Target, a recombinase family protein from Eubacteriales: MYQNINKIYHAAIYVRLSKEDGDISSSAKLESNSISNQKALILDFLKDKKDIEVVSVRVDDGYAGSNFERPAFQAMLEDIRHGIVDCVVVKDLSRFGREYIDSGKYIERLFPALGVRFIAIN

Starting binder, a nanobody: QVQLQESGGGLVQAGGSLRLSCAASGSDLSEDLMGWYRQAPGKQREFVAISILDYKSYAGSVKGRFTISRDNAKNTVYLQMNSLEPEDTAVYYCNVQIYADNYWGQGTQVTVSA

Predicted starting complex, target first:
């Protein structure tokens, strides 16, 4: 009896720290949005997902400099175009920025058209 | 700037084993993705395995045969390769992903003879 192999999604984790995240005076809220905490939360969520395997982690740190063009996000889009990544996982939608027109463009149009699964763990 | 040095490649007969090592220098990588890719002649570089924090993932073709591990105190990632097949013949590259950047080693040749 031939047993079919389950489909495995190859995921990029996308993490972004914005300037607004760094301006928060509460230490608890700053820690919850830190790059390390976003990675840990997403990886913990994914530990039990047998159909998802992480293949990259992409980080844009807009707080530490002029990272307005999001080079890690663009690198992730290249990985998608080359077929390396077919799943994107973020902590929440705000990682795409506060300009929601861009997130609708990716989540509602581009990713479905390319067969890319999108997960916000929030 | 991160520098990567692979070692442990060589010639082995089918069914044999090798252990690859990649030592990284230049920064603390304990929370960054480290992994292995490979490239056979005339083919594109392909994913083999990655490790980040407690998380590990493998390409389907090596799952169950290859094991990735790391020693964060030494900034070193390992690839234990068991039950090697001729199709595993390739140059194996160490990879570290930090922010938008990929860092690659020079590669180490693994040749599996029938």
């Amino acid at each position: 009896m031939y047993q079919n192999i389950n489909k495995i999604y190859h995921a990029a984790i996308y993490v972004r720290l914005s300037k607004e995240d760094g301006d928060i005076s509460s230490s608890a809220k700053l820690e919850s949005n830190s790059i390390s905490n976003q990675k840990a939360l997403i990886l913990d969520f994914l530990k039990d997902k047998k159909d998802i395997e992480v293949v990259s982690v992409r980080v844009d740190d807009g707080y530490a400099g002029s990272n307005f063009e999001r080079p890690a996000f663009q690198a992730m889009l290249e990985d998608i175009r080359h077929g390396i990544v077919d799943c994107v996982v973020v902590k929440d939608l705000s990682r795409f920025g506060r300009e929601y027109i861009d997130s609708g463009k990716y989540i509602e149009r581009l990713f479905p058209a390319l067969g890319v699964r999108f997960i916000a763990i929030n | 700037q991160v520098q990567l040095q692979e070692s442990g490649g060589g010639l082995v007969q089918a069914g044999g084993s090798l252990r690859l090592s990649c030592a990284a220098s230049g920064s603390d990588l304990s929370e960054d993705l480290m992994g292995w890719y490979r490239q056979a002649p005339g083919k594109q570089r392909e994913f083999v395995a990655i490790s980040i924090l407690d998380y590990k993932s493998y390409a389907g073709s090596v799952k169950g045969r290859f094991t990735i591990s790391r020693d964060n105190a030494k900034n070193t990632v390992y690839l234990q390769m068991n039950s090697l097949e001729p199709e595993d013949t390739a140059v194996y590259y160490c990879n570290v992903q930090i922010y938008a950047d990929n860092y690659w080693g020079q590669g180490t040749q693994v040749t599996v003879s029938a």

The site combines a target helix bearing K39, L43 and L46, an extended stretch from I52 to D61, and a second helix bearing P71 and A72. Numbering runs sequentially along each chain, not by an antibody scheme. All structures and changes in binding are computed from predicted complexes, not measured. Each mutant is built on and compared with the best design so far, called the template.

Binder L53 in CDR2 rests against target A40 and L43, while D54 has no steady partner. What do L53→N and D54→V do?

Result: The modelled interface deteriorates, and no reliable pose emerges. Polar asparagine may suit this nonpolar patch less well than leucine.

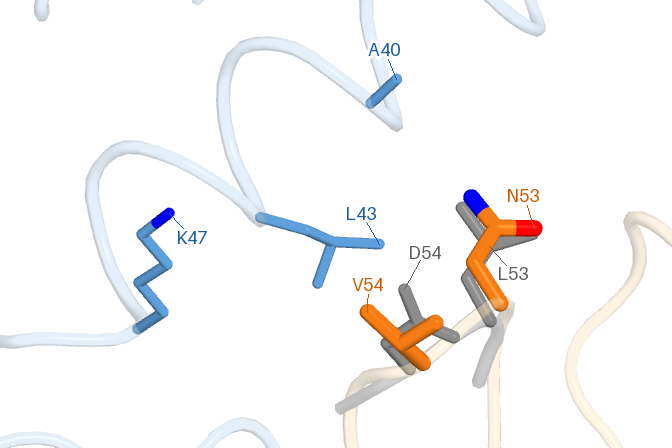
L53→N and D54→V near target A40, L43 and K47, with old side chains gray, new ones orange and target residues blue. Here and below, any dashes link polar atoms that lie close in one sampled model; the description keeps to bonds found in a majority of the models.

Binder S57 touches target E53 and hydrogen-bonds to the V54 backbone; binder Y99 lies against target V59. How do S57→I and Y99→E fare?

Result: The modelled interface deteriorates sharply, leaving the pose uncertain. Losing either serine's hydroxyl or tyrosine's ring could be responsible.

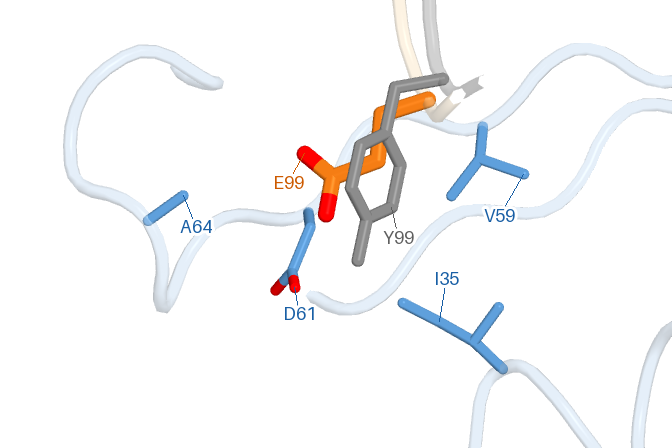
Y99→E beside target I35, V59 and D61.

Binder I52 contacts target L43 and V57. Binder Y55 covers target L43, L46, K47 and V54 and hydrogen-bonds to the target backbone. What follows from I52→M and Y55→H?

Result: This pair makes the modelled interface deteriorate, with no dependable placement. The smaller histidine probably cannot span tyrosine's contacts, though methionine may contribute.

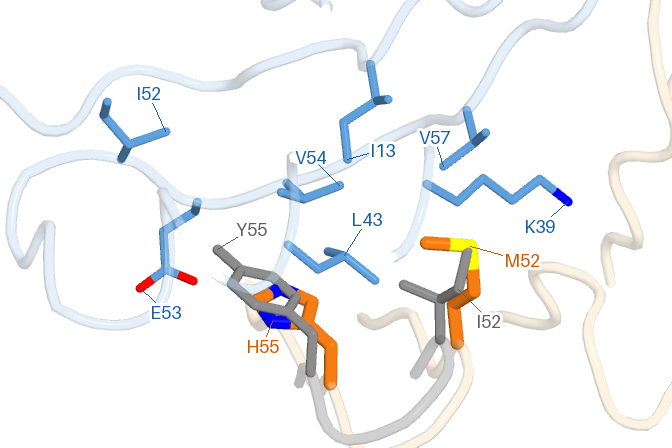
Y55→H and I52→M with target L43, V54 and V57.

Binder N102 in CDR3 only grazes target R58. What if N102→G accompanies I52→Y, at the position facing target L43 and V57?

Result: The modelled interface deteriorates greatly. No pose is trustworthy, but a bulky ring at position 52 might crowd the target.

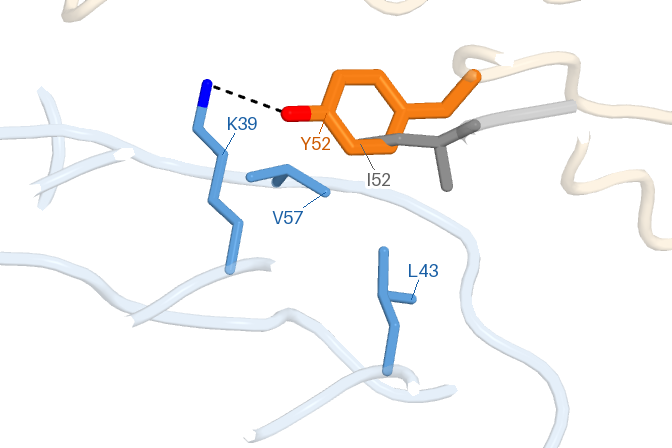
I52→Y near target K39, L43 and V57.

Binder I52 meets target L43 and V57, whereas D54 makes no lasting contact. How do I52→V and D54→G perform?

Result: The modelled interface improves, and this mutant becomes the template. V52 keeps both contacts and G54 gains none, so contacts do not explain the improvement. A smaller side chain or a more flexible backbone may let CDR2 settle.

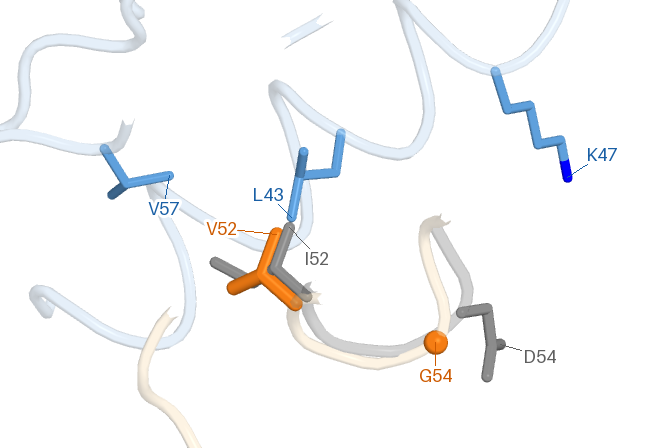
I52→V and D54→G with target L43, K47 and V57.

Binder Q97 touches target S56 and hydrogen-bonds to the V57 backbone. Binder Y99 now contacts target I35, V59 and D61, pairing backbones with V59. What do Q97→L and Y99→R bring?

Result: The modelled interface deteriorates severely, and the pose is unresolved. Leucine cannot form a side-chain hydrogen bond, and arginine puts charge near nonpolar residues; either could matter.

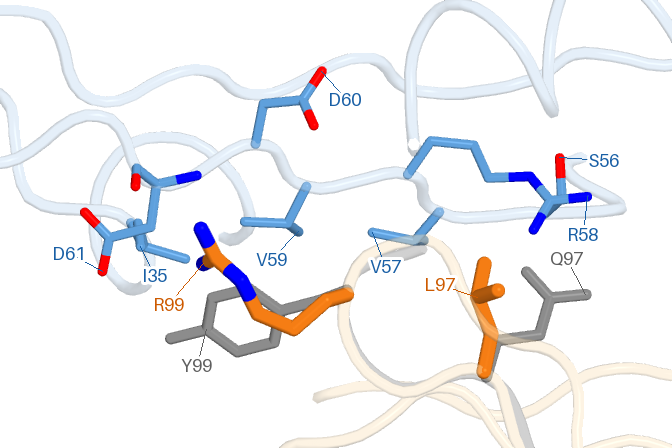
Y99→R and Q97→L laid onto the template's pose, near target S56, V57 and V59.

Binder Y55 sits on target L43, L46 and V54, and Y99 on target I35, V59 and D61. What happens with Y55→L and Y99→K?

Result: With both rings gone, the modelled interface deteriorates sharply. No firm pose is found, perhaps because both patches need broad side chains.

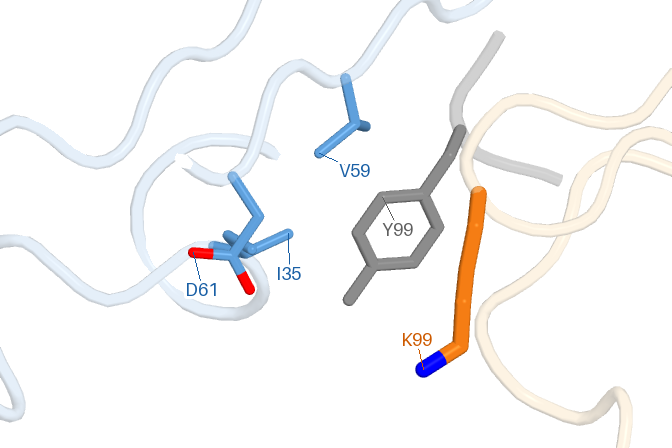
Y99→K laid onto the template's pose, beside target I35, V59 and D61.

Binder D32 forms a salt bridge with target K39, and V52 touches target L43 and V57. How do D32→S and V52→Q fare?

Result: The modelled interface deteriorates greatly, without a credible pose. Removing a charge pair and making a nonpolar contact polar are both plausible costs.

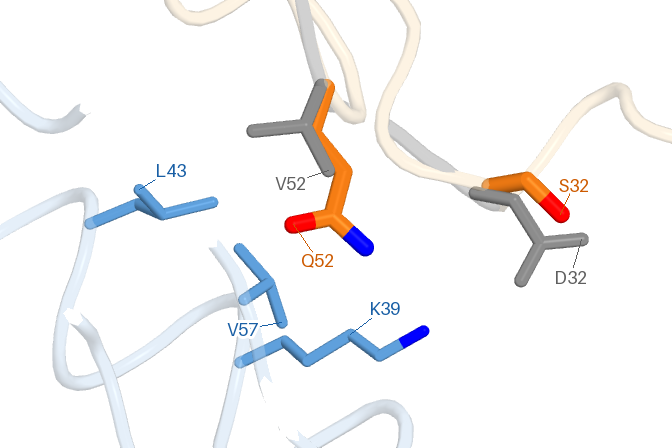
V52→Q and D32→S laid onto the template's pose, with target K39, L43 and V57.

Binder I50 leans on target V54, and Y99 on the patch around target V59. What do I50→L and Y99→F change?

Result: The modelled interface deteriorates, and the pose shifts. L50 keeps its contact, but F99 only brushes target K39 and V59. Binder L53 and A100 gain contacts with target A40 and V59, respectively, while binder E31 and D32 lose their bonds to the helix. Tyrosine's hydroxyl or isoleucine's shape may help set the orientation.

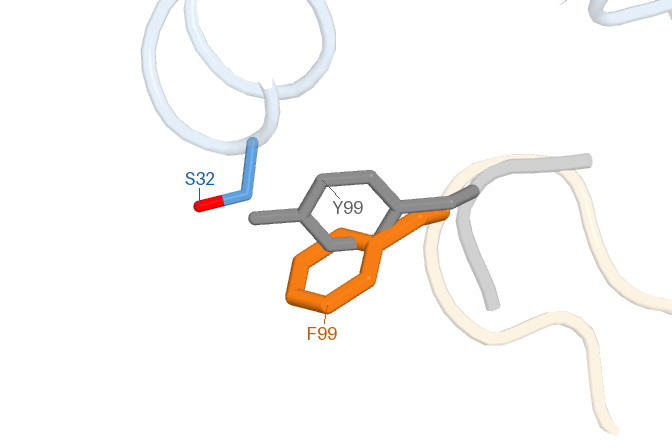
Y99→F near target S32, with the old binder laid onto the new pose.

Binder L33 touches target S56, and S57 bonds to the backbone of target V54. What comes of L33→F and S57→Y?

Result: The modelled interface deteriorates steeply, and the binder cannot be placed reliably. The larger rings may hold it away from the target strand.

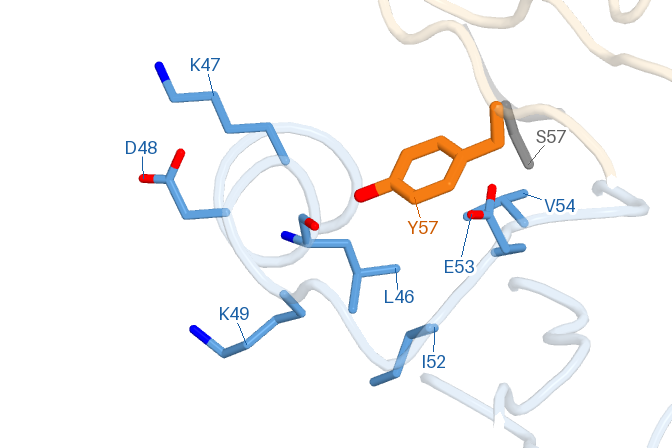
S57→Y laid onto the template's pose, near target K47, E53 and V54.

Binder D32 pairs with target K39, while A100 nestles against target P71 and A72. What about D32→E and A100→L?

Result: Here the modelled interface deteriorates greatly, with no settled pose. Both substitutions preserve chemical character, so length or shape is the likelier problem.

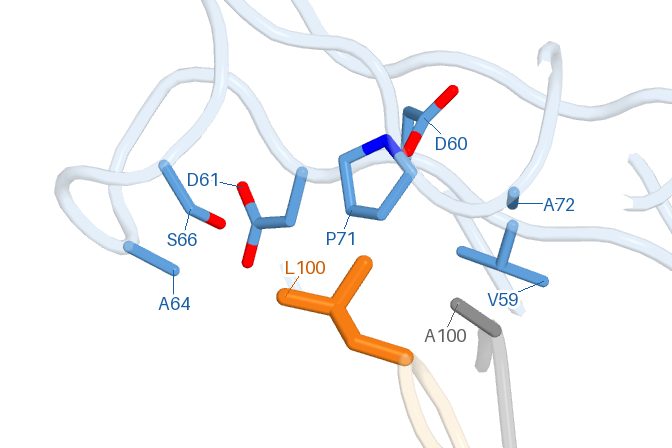
A100→L among target V59, P71 and A72.

Binder E31 hydrogen-bonds to target S36 and, through its backbone, K39; Y55 covers target L43, L46 and V54. How do E31→R and Y55→D perform?

Result: The modelled interface deteriorates severely, and its geometry is uncertain. Aspartate probably suits the hydrophobic patch poorly, and target K39 may repel arginine.

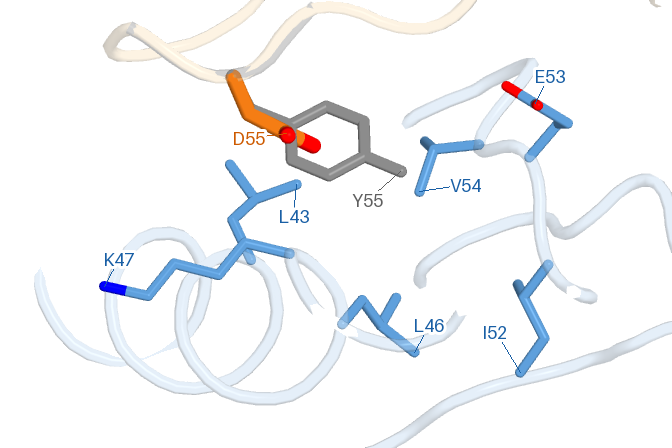
Y55→D laid onto the template's pose, with target L43, L46 and V54.

Binder E31 and S57 hydrogen-bond to the target helix and strand, respectively. What do E31→D and S57→V do?

Result: Again the modelled interface deteriorates sharply, with no reliable pose. Aspartate may fall short of target S36, and valine lacks serine's hydroxyl.

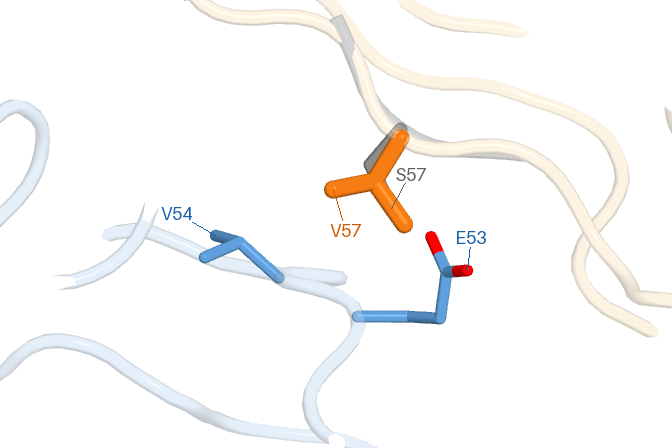
S57→V laid onto the template's pose, beside target E53 and V54.

Binder Y58 skims target E53, and A100 meets target P71 and A72. What follows from Y58→N and A100→W?

Result: The modelled interface deteriorates. W100 keeps alanine's partners, adds target D60 and A64, and pairs backbones with V59. N58 still skims target E53, but binder K63 loses its salt bridge to that residue, which may help outweigh the gains.

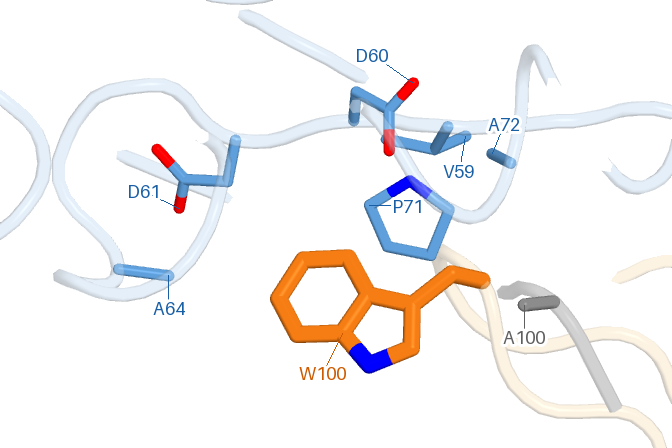
A100→W with target V59, D60, A64, P71 and A72.

Binder Y99 spans target I35, V59 and D61, while N102 just reaches target R58. How do Y99→T and N102→S fare?

Result: The modelled interface deteriorates greatly. T99 only grazes target R58, V59 and A72, and S102 has no steady partner. Threonine seems too small to replace the ring.

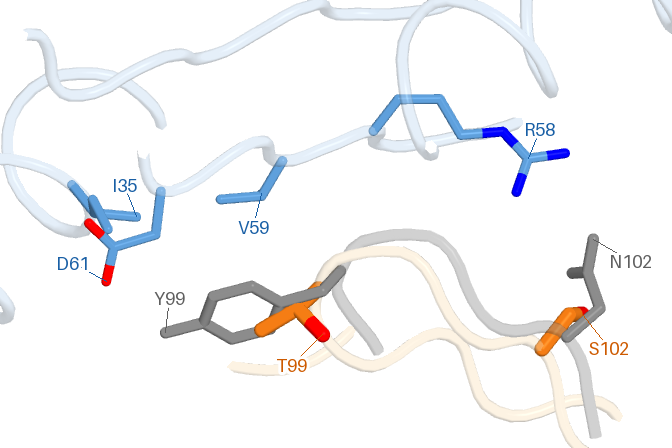
Y99→T and N102→S near target I35, R58, V59 and D61.

Binder S57 bonds to the backbone of target V54, and Y58 lightly touches target E53. What happens with S57→Y and Y58→H?

Result: The modelled interface deteriorates steeply, leaving no clear pose. Both mutants containing S57→Y behave this way, suggesting limited room there.

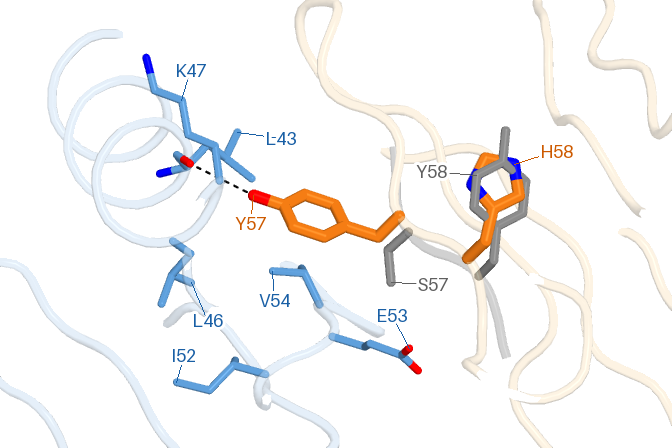
S57→Y and Y58→H near target K47, E53 and V54.

Binder L29 in CDR1 has no steady target contact, and N102 sits at the edge of target R58. What do L29→V and N102→D bring?

Result: The modelled interface improves greatly, and both substitutions enter the template. D102 forms a salt bridge with target R58, while V29 remains without a partner. Binder Q97 gains a hydrogen bond to target S56, and Y99 loses contact with target D61. The new charge pair is a plausible cause, but its effect cannot be separated from that of V29.

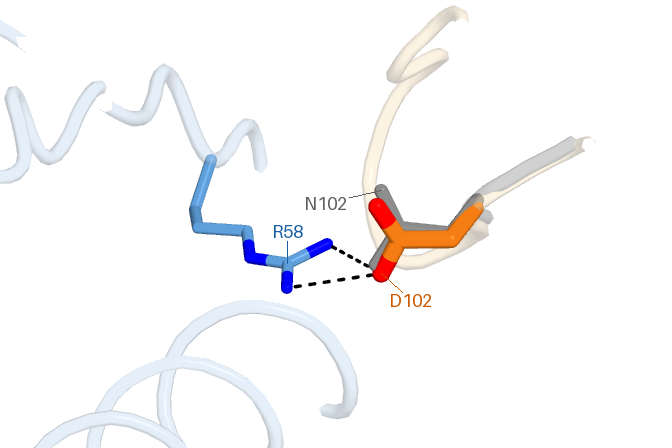
N102→D beside target R58.

Binder S57 touches target E53 and bonds to the V54 backbone. Binder A100 contacts target P71 and A72, and its backbone bonds to target R58. How do S57→N and A100→D perform?

Result: The modelled interface deteriorates sharply. Both positions keep their packing but lose their hydrogen bonds. Binder F47 also leaves target V55, and Q97 loses its bond to target S56. The larger side chains may disturb alignment along the strand.

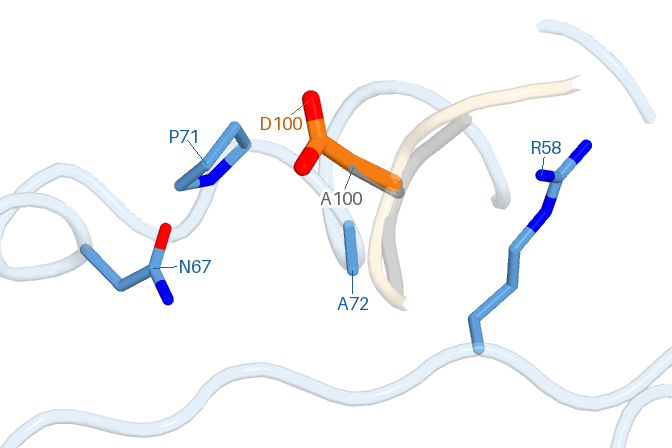
A100→D with target R58, N67, P71 and A72.

The best design carries L29→V, I52→V, D54→G and N102→D. Its modelled interface is confidently predicted and improves greatly on the start.

Final sequence: QVQLQESGGGLVQAGGSLRLSCAASGSDVSEDLMGWYRQAPGKQREFVAISVLGYKSYAGSVKGRFTISRDNAKNTVYLQMNSLEPEDTAVYYCNVQIYADDYWGQGTQVTVSA

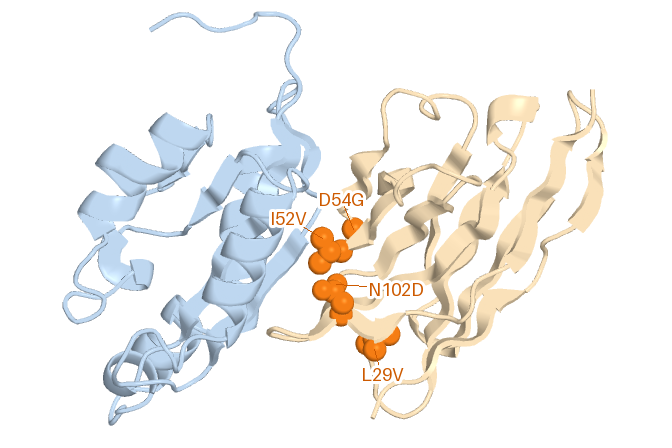
The final complex, with the target pale blue, the binder pale orange and side chains that differ from the start as orange spheres.

The predictions favor a binder that follows the target strand with hydrogen bonds: a small serine at 57 for target V54, glutamine at 97 for target S56 and V57, and the backbones of Y99 and A100 for target V59 and R58. Complementary charges flank these bonds, with binder K63 facing target E53 and binder D102 facing target R58. Binder E31 holds the helix at target S36 and K39, although the earlier D32 salt bridge is absent from the final model.

They also favor tyrosine at binder 55 over target L43, L46 and V54, tyrosine at 99 against target V59, aliphatic residues at 52 and 53 against target L43, and alanine at 100 beside target P71 and A72. They disfavor replacing either tyrosine, enlarging 57 or 100, or making 52 bulky or polar. Because every substitution is tested in a pair, these preferences for single positions remain inferences.